The starting design was an 85-residue helical minibinder that laid its second and third helices against dihydrofolate reductase from Rhodospirillales. Every structure and outcome described here was predicted by computer, and none has been tested experimentally.

The target sequence: MLISLIVAAAANDVIGRDGQLPWHLPGDLRRFKQLTLGKPILMGRKTWESLPRRPLPGRDNLVISRGGMLGEHDGARWFTGLGAAVAWAQGSGAAELCVIGGAALFRETLPIADRLHLTRVESAVEGDTFMPPVGPDWAEVWSSAPLEENGLFYRYIDFEKAGG

The starting binder: MTVEEAEKKFKKVLKEYFGFSDKEVKVMVEVVKYSTRPSTFKFLMKKLLRRKRSEVSPEKYSEFERKAKELFKLMDEYKKLLEKQ

In silico complex, binder last:
């Protein structure tokens, strides 16, 4: 099973403000759907609460929460931690697990991830939530041409874990 | 050996021999507790060891891989005890 991180981050590494994305990029939402459709998506409770639609259709929605009701409810599967969620996804026969945030979950999953799909928003943005540092083990393997939408410049950058 | 004793021994090998952090050890223990297949722990262990491959000699990495086989036997024992409660 591959483990992929999918994140949009500003030039100053902001990924959120007040539990929401600090931008509106319909093109990035389409890319996110293309990357995740038919695959399990893993998120923390705050990211779940931030979704424009819950659950996101056509994907197994996996939520990590330290409290509350576990198991299947609200159209999602709920876990106490990362290990339980990874065990379920692997046991289900998934070829790829997509980690979609937030910052704490990105930090926890970076050591075991294979791929990073970054949307780089090419301006600094005010925010309270940041993408954790991506170590020197990660190599850029592809980037898009620059894109513009809603007054923001952005591009897609794909990284892979350097094999050595 | 009790479940508690097996868990403590398993955590000790992960932390002291392999040098995994407390957070990484917690994830590994959760995988053993919640997995339906023994291969799930092996999958996770291989991913975490991959990080170390660029940090050590090929000989040292081969030692980690050999020691991981001993760890898998300890994992199997711990899992059996968990299933008996």
């Amino acid at each position: 099973m591959l483990i992929s991180l999918i994140v949009a981050a500003a030039a100053n590494d902001v990924i959120g403000r007040d539990g929401q994305l600090p931008w509106h990029l319909p093109g990035d939402l389409r890319r996110f759907k293309q990357l995740t459709l038919g695959k399990p998506i893993l998120m923390g409770r705050k990211t779940w609460e931030s979704l424009p639609r819950r659950p996101l259709p056509g994907r197994d929605n996996l939520v990590i929460s330290r409290g509350g009701m576990l198991g299947e409810h609200d159209g999602a599967r709920w876990f106490t931690g990362l290990g339980a969620a990874v065990a379920w996804a692997q046991g289900s026969g998934a070829a790829e697990l997509c980690v979609i945030g937030g910052a704490a979950l990105f930090r926890e999953t970076l050591p075991i991830a294979d791929r990073l799909h970054l949307t780089r928003v090419e301006s600094a943005v005010e925010g309270d939530t940041f993408m954790p540092p991506v170590g020197p083990d990660w190599a850029e393997v592809w980037s898009s041409a620059p894109l513009e939408e809603n007054g923001l410049f952005y591009r897609y950058i794909d990284f892979e874990k350097a094999g050595g | 050996m009790t479940v508690e004793e097996a868990e403590k021994k398993f955590k000790k090998v992960l932390k002291e021999y392999f040098g995994f952090s407390d957070k990484e050890v917690k994830v590994m223990v959760e995988v053993v507790k919640y997995s339906t297949r023994p291969s799930t722990f092996k999958f996770l262990m291989k991913k975490l060891l991959r990080r170390k491959r660029s940090e050590v000699s090929p000989e040292k990495y081969s030692e980690f891989e050999r020691k991981a086989k001993e760890l898998f036997k300890l994992m199997d024992e711990y899992k059996k005890l968990l299933e008996k409660q």

On the binder's second helix, Val27, Glu30, Val31 and Tyr34 covered the target from Gly81 to Ala84, where a helix begins. On the third, Thr40, Phe43, Leu44 and Leu48 lay across a largely nonpolar target surface formed by Met1, Ile3, Ala87, Gln90, Pro111 and Ile112, while the binder's Lys47 and Arg50 paired with the target's Asp114. This design was the first baseline.

We began with F43W, on the binder's third helix, where the phenylalanine rested against the target's Met1, Ile3 and Gln90. Predicted affinity rose sharply, and this variant became the baseline. Trp43 kept Met1 and Gln90 as partners and exchanged Ile3 for Val86, probably because its broader ring better spanned the space between the target's amino terminus and the neighbouring helix. Elsewhere, the binder's Lys23, Lys26 and Val31 gained contacts with the target's Pro111, Glu108 and Val86, respectively.

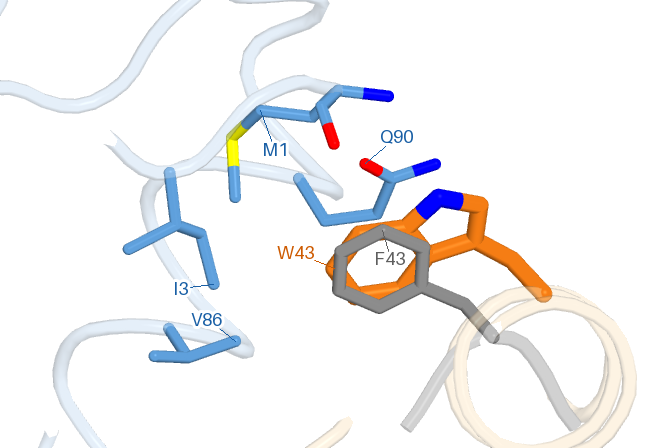
F43W, with the old side chain in gray, the new one in orange, and target residues Met1, Ile3, Val86 and Gln90 in blue. These views use one predicted model apiece and draw its polar contacts as dashes; only those that persist from model to model count as bonds in the text.

Farther along that helix came R51D. In the baseline, Arg51 hydrogen-bonded to the target backbone at Pro111 and Ala113, formed a salt bridge with Asp114, and lay against Lys161 despite their like charges. The modelled interaction got much weaker. Asp51 paired with the target's Lys161 but sat near the negative Asp137, and the new salt bridge apparently could not replace the arginine's network.

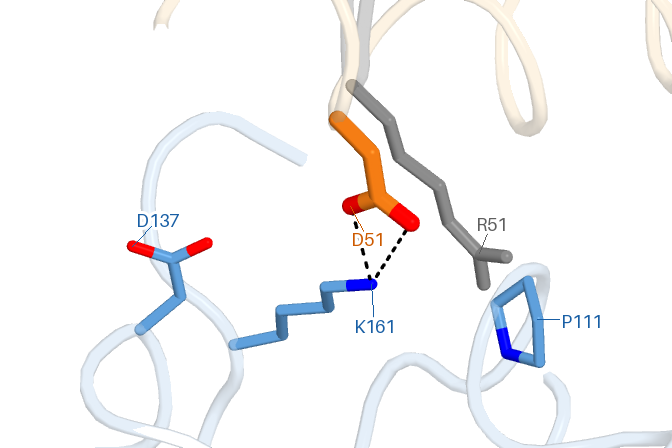
R51D near target Pro111, Asp137 and Lys161, with the old binder laid onto the new pose.

W43H replaced the tryptophan lying on the target's Met1, Val86 and Gln90. Predicted affinity decreased. His43 only grazed Gln90, suggesting that a smaller, more polar ring could not cover this patch.

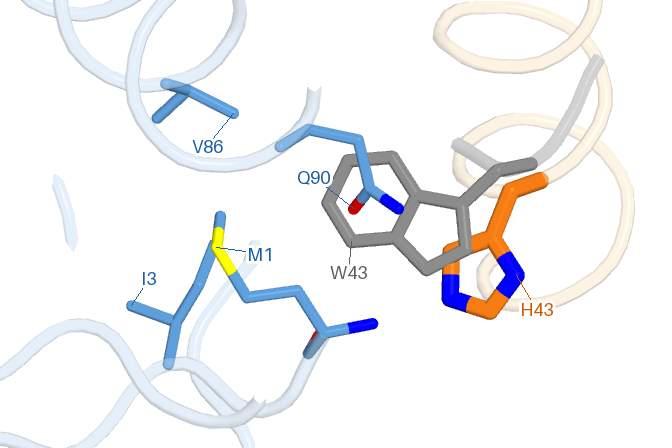
W43H beside target Met1, Ile3, Val86 and Gln90.

R50K/R51Y changed adjacent binder arginines: Arg50, which now merely brushed the target's Gly163, and Arg51, which held the loop from Pro111 to Asp114. This variant was predicted to bind worse. Lys50 had no lasting partner, and Tyr51 simply leaned on the target's Pro111. Losing the polar bonds at position 51 was a plausible cause, although the two substitutions were not separated.

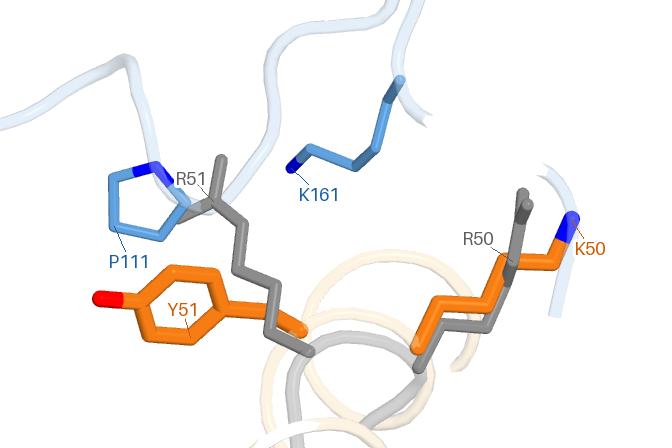
R50K/R51Y near target Pro111 and Lys161, with the old binder laid onto the new pose.

Y34F/K47F involved both contacting helices. The binder's Tyr34 sat on the target's Ala84, and its Lys47 bonded to the target's Ile112 backbone and Asp114 side chain. Predicted affinity fell steeply. The binder could no longer be placed reliably, so there were no new contacts to interpret. Phenylalanine cannot make the lysine's polar bonds, but either substitution could have contributed.

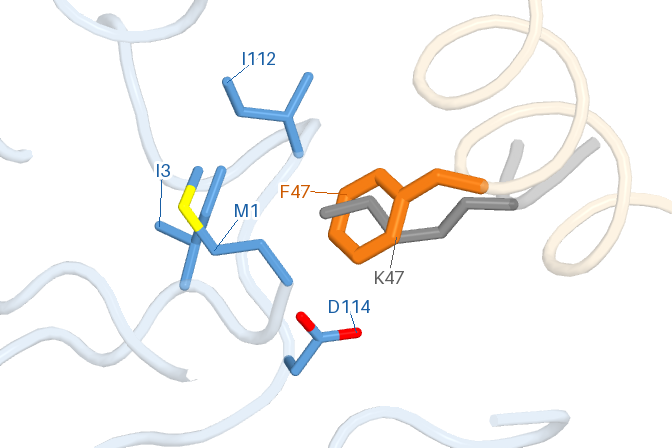
K47F with target Met1, Ile3, Ile112 and Asp114.

R51F put an aromatic ring in place of the arginine that engaged the target's Pro111, Ala113 and Asp114. The modelled interaction weakened. Phe51 touched the target's Pro111 and Lys161 without any hydrogen bond or salt bridge, so bulk alone seemed insufficient here.

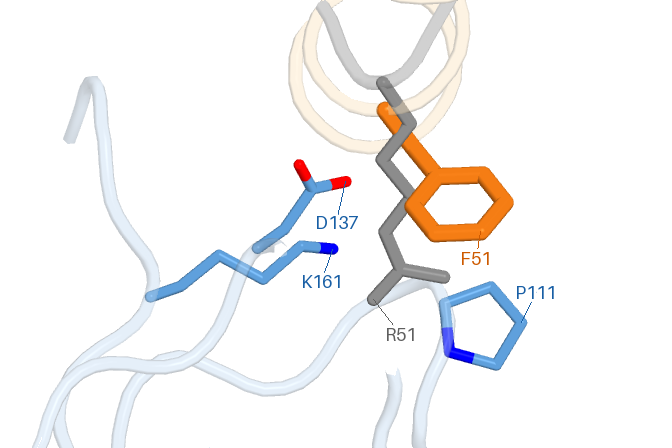
R51F near target Pro111, Asp137 and Lys161, with the old binder laid onto the new pose.

On the second helix, E30K reversed the charge of a residue that lay over the target's Gly83 and hydrogen-bonded to its backbone. The variant was predicted to bind far worse. Lys30 turned to the target's Glu108, and the binder's Lys26 lost its own salt bridge there. Exposed backbone NH groups at the start of a helix suit a carboxylate, which may explain the preference for glutamate.

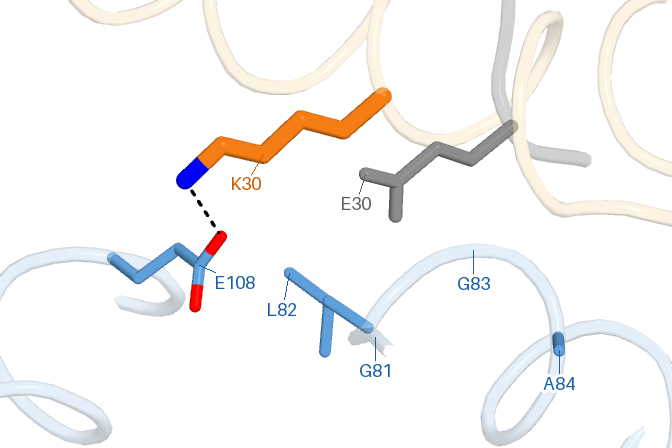
E30K with target Gly81, Leu82, Gly83, Ala84 and Glu108.

L48V shortened a third-helix side chain that rested on the target's Ile112. Predicted affinity was essentially unchanged, and the baseline kept leucine. Val48 scarcely reached Ile112, but the binder's Arg51 now touched it, perhaps compensating. The contacts that binder residues 23, 26 and 31 had gained with F43W also vanished, so their loss in other variants probably explained little by itself.

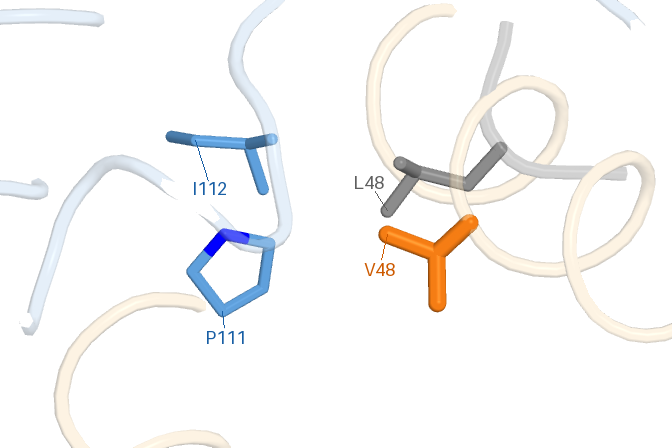
L48V beside target Pro111 and Ile112.

K47N altered the lysine that bonded to the target's Ile112 backbone and paired with Asp114. There was a large decrease in predicted affinity. Asn47 still hydrogen-bonded to Asp114, and new hydrogen bonds appeared elsewhere, but the salt bridge from this position was gone. The lysine's charge and reach both may have mattered.

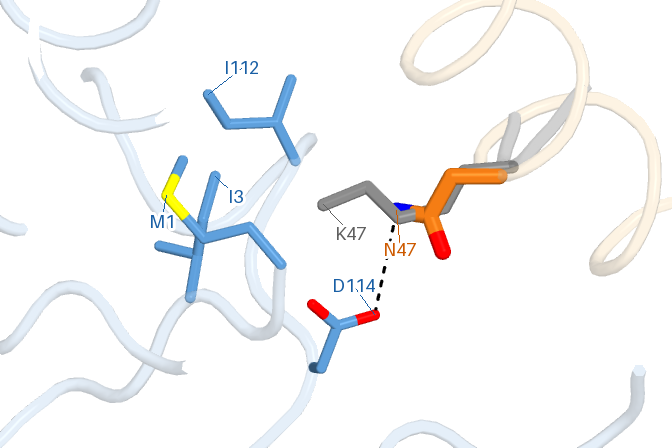
K47N with target Met1, Ile3, Ile112 and Asp114.

Next came V27H, on the second helix, where valine nestled against the target's Leu82 and Ile112. Predicted affinity fell. His27 retained only Leu82, and its polar ring was probably a poorer match for these two hydrocarbon side chains.

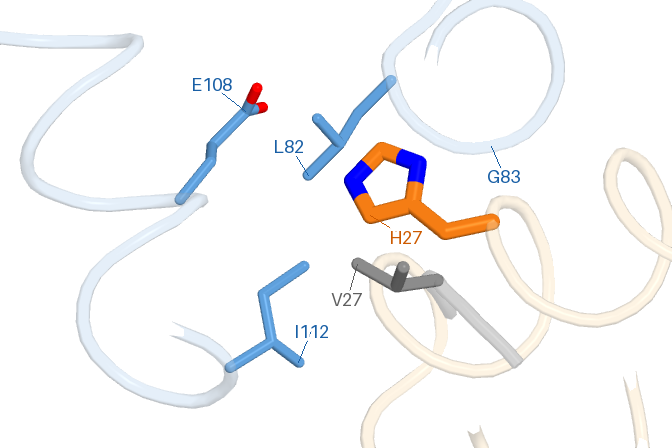
V27H among target Leu82, Gly83, Glu108 and Ile112.

E30D/R51F combined substitutions at the glutamate bonded to the target's Gly83 and the arginine bonded to its Asp114 loop. The pair weakened the modelled interaction. Asp30 stayed against Gly83 but lost the hydrogen bond, presumably for lack of reach, and Phe51 met only the target's Pro111. Since R51F alone had already lowered predicted affinity, the cost of E30D remained uncertain.

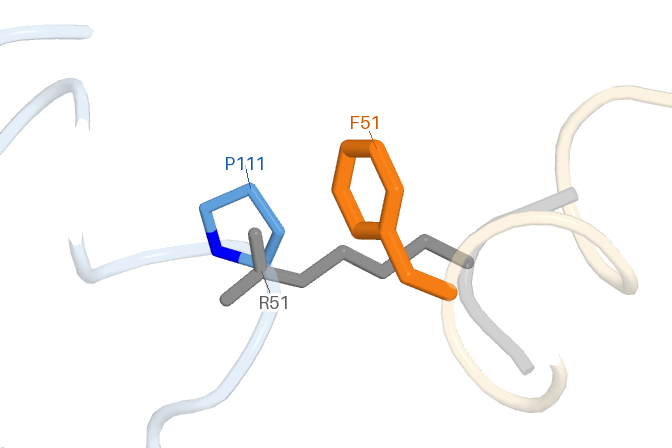
R51F beside target Pro111, with the old binder laid onto the new pose.

K23E/Y34K changed opposite ends of the second helix, where Lys23 touched the target's Pro111 and Tyr34 its Ala84. This combination was predicted to bind worse. Both new residues kept the same partners, and only the contact between the binder's Val31 and the target's Val86 disappeared. The contacts offered no clear explanation.

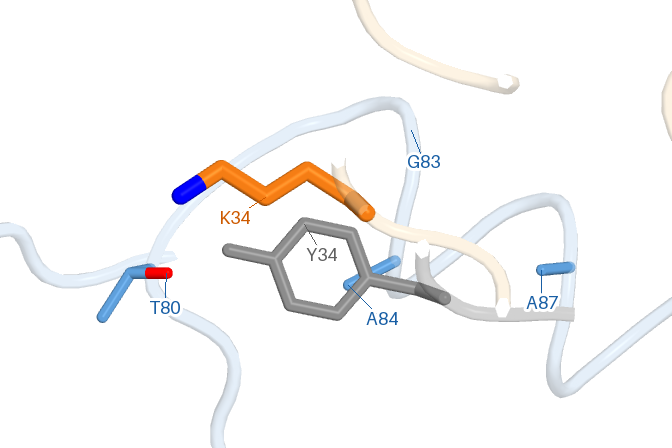
Y34K with target Thr80, Gly83, Ala84 and Ala87.

In T40I/F72Y, the original threonine lay on the target's Ala87 and Gln90, while the phenylalanine, on the binder's fourth helix, had no consistent contact with the target. Predicted affinity increased, and both substitutions entered the baseline. Ile40 extended its contacts to the target's Gly91, whereas Tyr72 remained outside the interface. The binder's Tyr34 and Arg37 also gained hydrogen bonds to the target's Thr80 and Gly91 backbone, respectively. Better nonpolar packing at position 40 was a reasonable explanation, but neither substitution was tried alone.

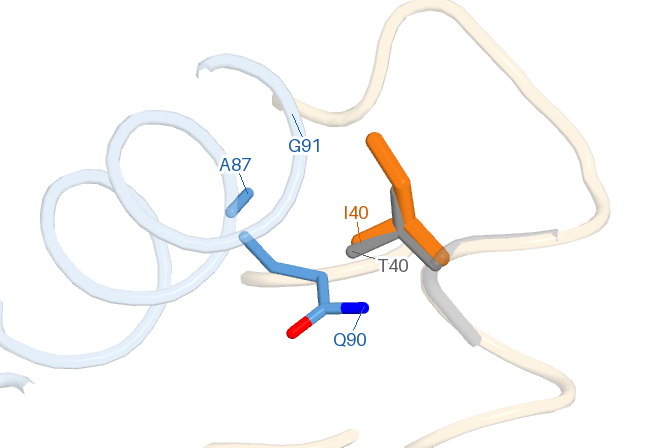
T40I against target Ala87, Gln90 and Gly91.

L71A trimmed another fourth-helix residue that had no regular partner on the target. The modelled interaction got weaker. Ala71 had no partner either, but the binder's Ile40 lost touch with the target's Gly91, and its Lys26 came near the target's like-charged Arg66. The effect may have been indirect, through packing within the binder.

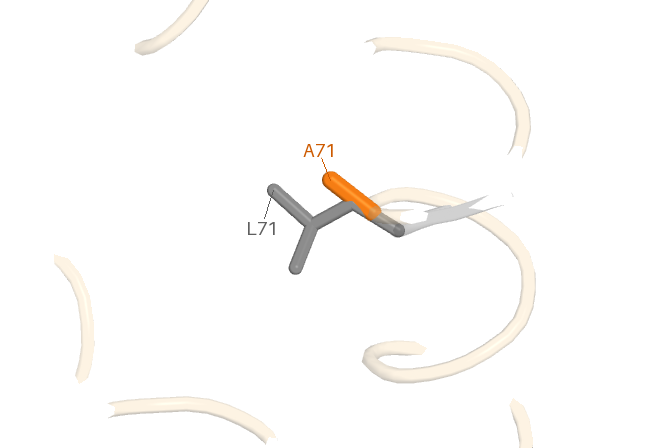
L71A, with no target residue close enough to be drawn.

R37N/R51Y replaced a loop arginine bonded to the target's Gly91 backbone, together with the arginine bonded to its Pro111, Ala113 and Asp114. Predicted affinity decreased. Asn37 made no sustained contact. Tyr51 hydrogen-bonded to the target's Asp114 and touched Lys161 and Gly164, but made neither the backbone bonds nor the salt bridge. Losses at either site could have been responsible.

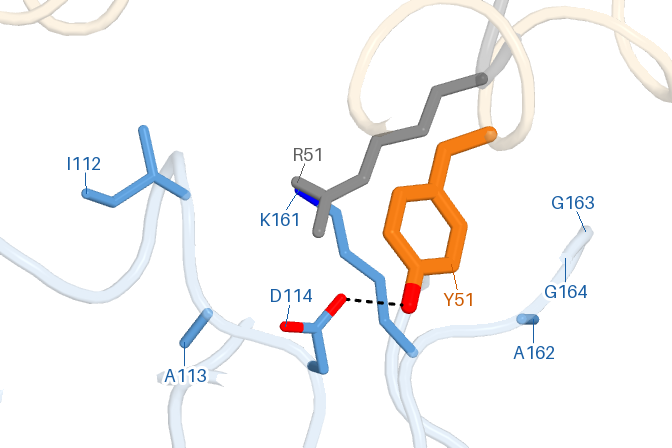
R51Y with target Ile112 to Asp114 and Lys161 to Gly164.

With R51E, glutamate took the place of that same arginine, which also rested on the target's Ile112 in this baseline. The variant was predicted to bind much worse, and no dependable binding arrangement emerged. A negative charge probably clashed with the target's Asp114 and nearby backbone carbonyls, consistent with both acidic replacements faring worse than the aromatic ones.

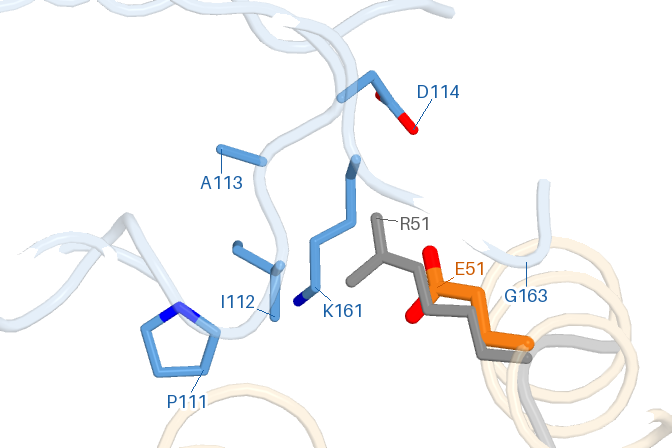
R51E laid onto the earlier design's pose, near target Pro111 to Asp114, Lys161 and Gly163.

E24Q exchanged an acid for an amide early in the second helix, where Glu24 touched the target's Pro111. The modelled interaction got stronger, and the substitution was carried into the baseline. Gln24 kept that contact and added a hydrogen bond to the proline's backbone. The likely reason was that an amide can donate a hydrogen bond to a carbonyl oxygen, which a charged carboxylate cannot.

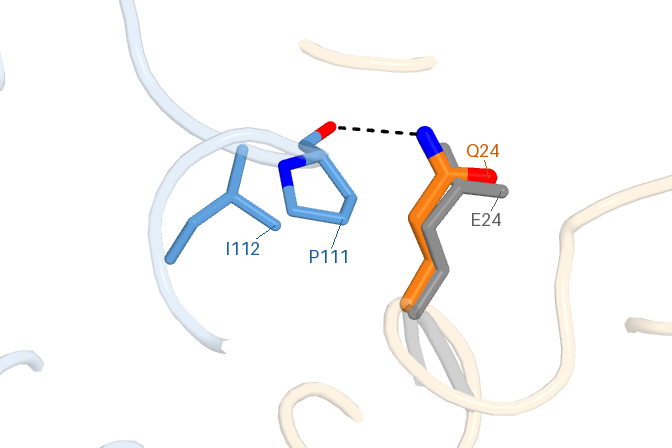
E24Q beside target Pro111 and Ile112.

V31M lengthened a second-helix residue seated on the target's Gly83 and Ala87. Predicted affinity fell. Met31 kept Ala87 and traded Gly83 for Val86, while the binder's Arg51 lost its packing and a backbone hydrogen bond at the target's Ile112. The longer side chain may have nudged the binder out of its close fit.

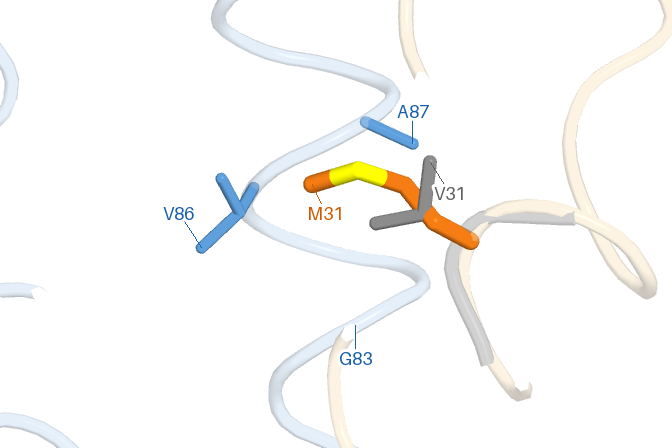
V31M against target Gly83, Val86 and Ala87.

The best design overall was therefore E24Q/T40I/F43W/F72Y. It was predicted to bind far better than the starting design, and its interface was modelled with confidence.

Its sequence: MTVEEAEKKFKKVLKEYFGFSDKQVKVMVEVVKYSTRPSIFKWLMKKLLRRKRSEVSPEKYSEFERKAKELYKLMDEYKKLLEKQ

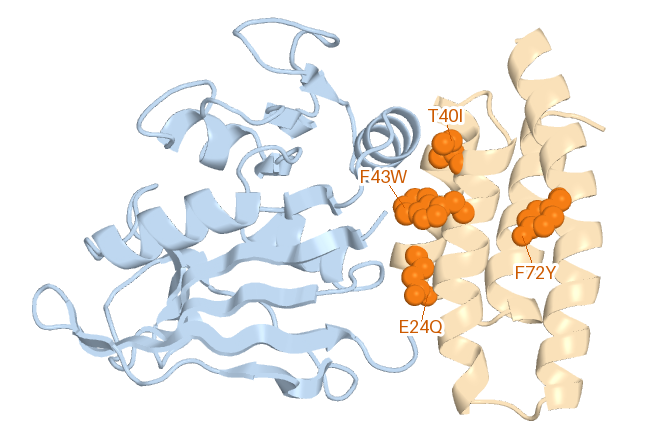
The final complex, with the target in pale blue, the binder in pale orange, and the side chains of E24Q/T40I/F43W/F72Y as orange spheres.

Taken together, the predictions favored a nonpolar core contact flanked by well-placed polar groups. At binder position 43, they preferred a large aromatic ring spanning the target's Met1, Val86 and Gln90. Compact valines suited positions 27 and 31, against the target helix beginning at Leu82. Isoleucine at 40 may have helped, though it arrived together with Tyr72, and position 48 accepted either leucine or valine.

For the target loop from Pro111 to Asp114, the predictions favored hydrogen-bond donors and long, positive side chains on the binder: glutamine at 24, lysine at 47 and arginine at 51. For the target's Gly83 backbone, they favored glutamate at binder position 30. The changes most clearly to avoid were an acid at 51, a positive charge at 30 and loss of the lysine at 47. Smaller predicted penalties came with an aromatic ring at 51, histidine at 27 or 43, methionine at 31, and trimming the binder's Leu71, even though it lay outside the interface.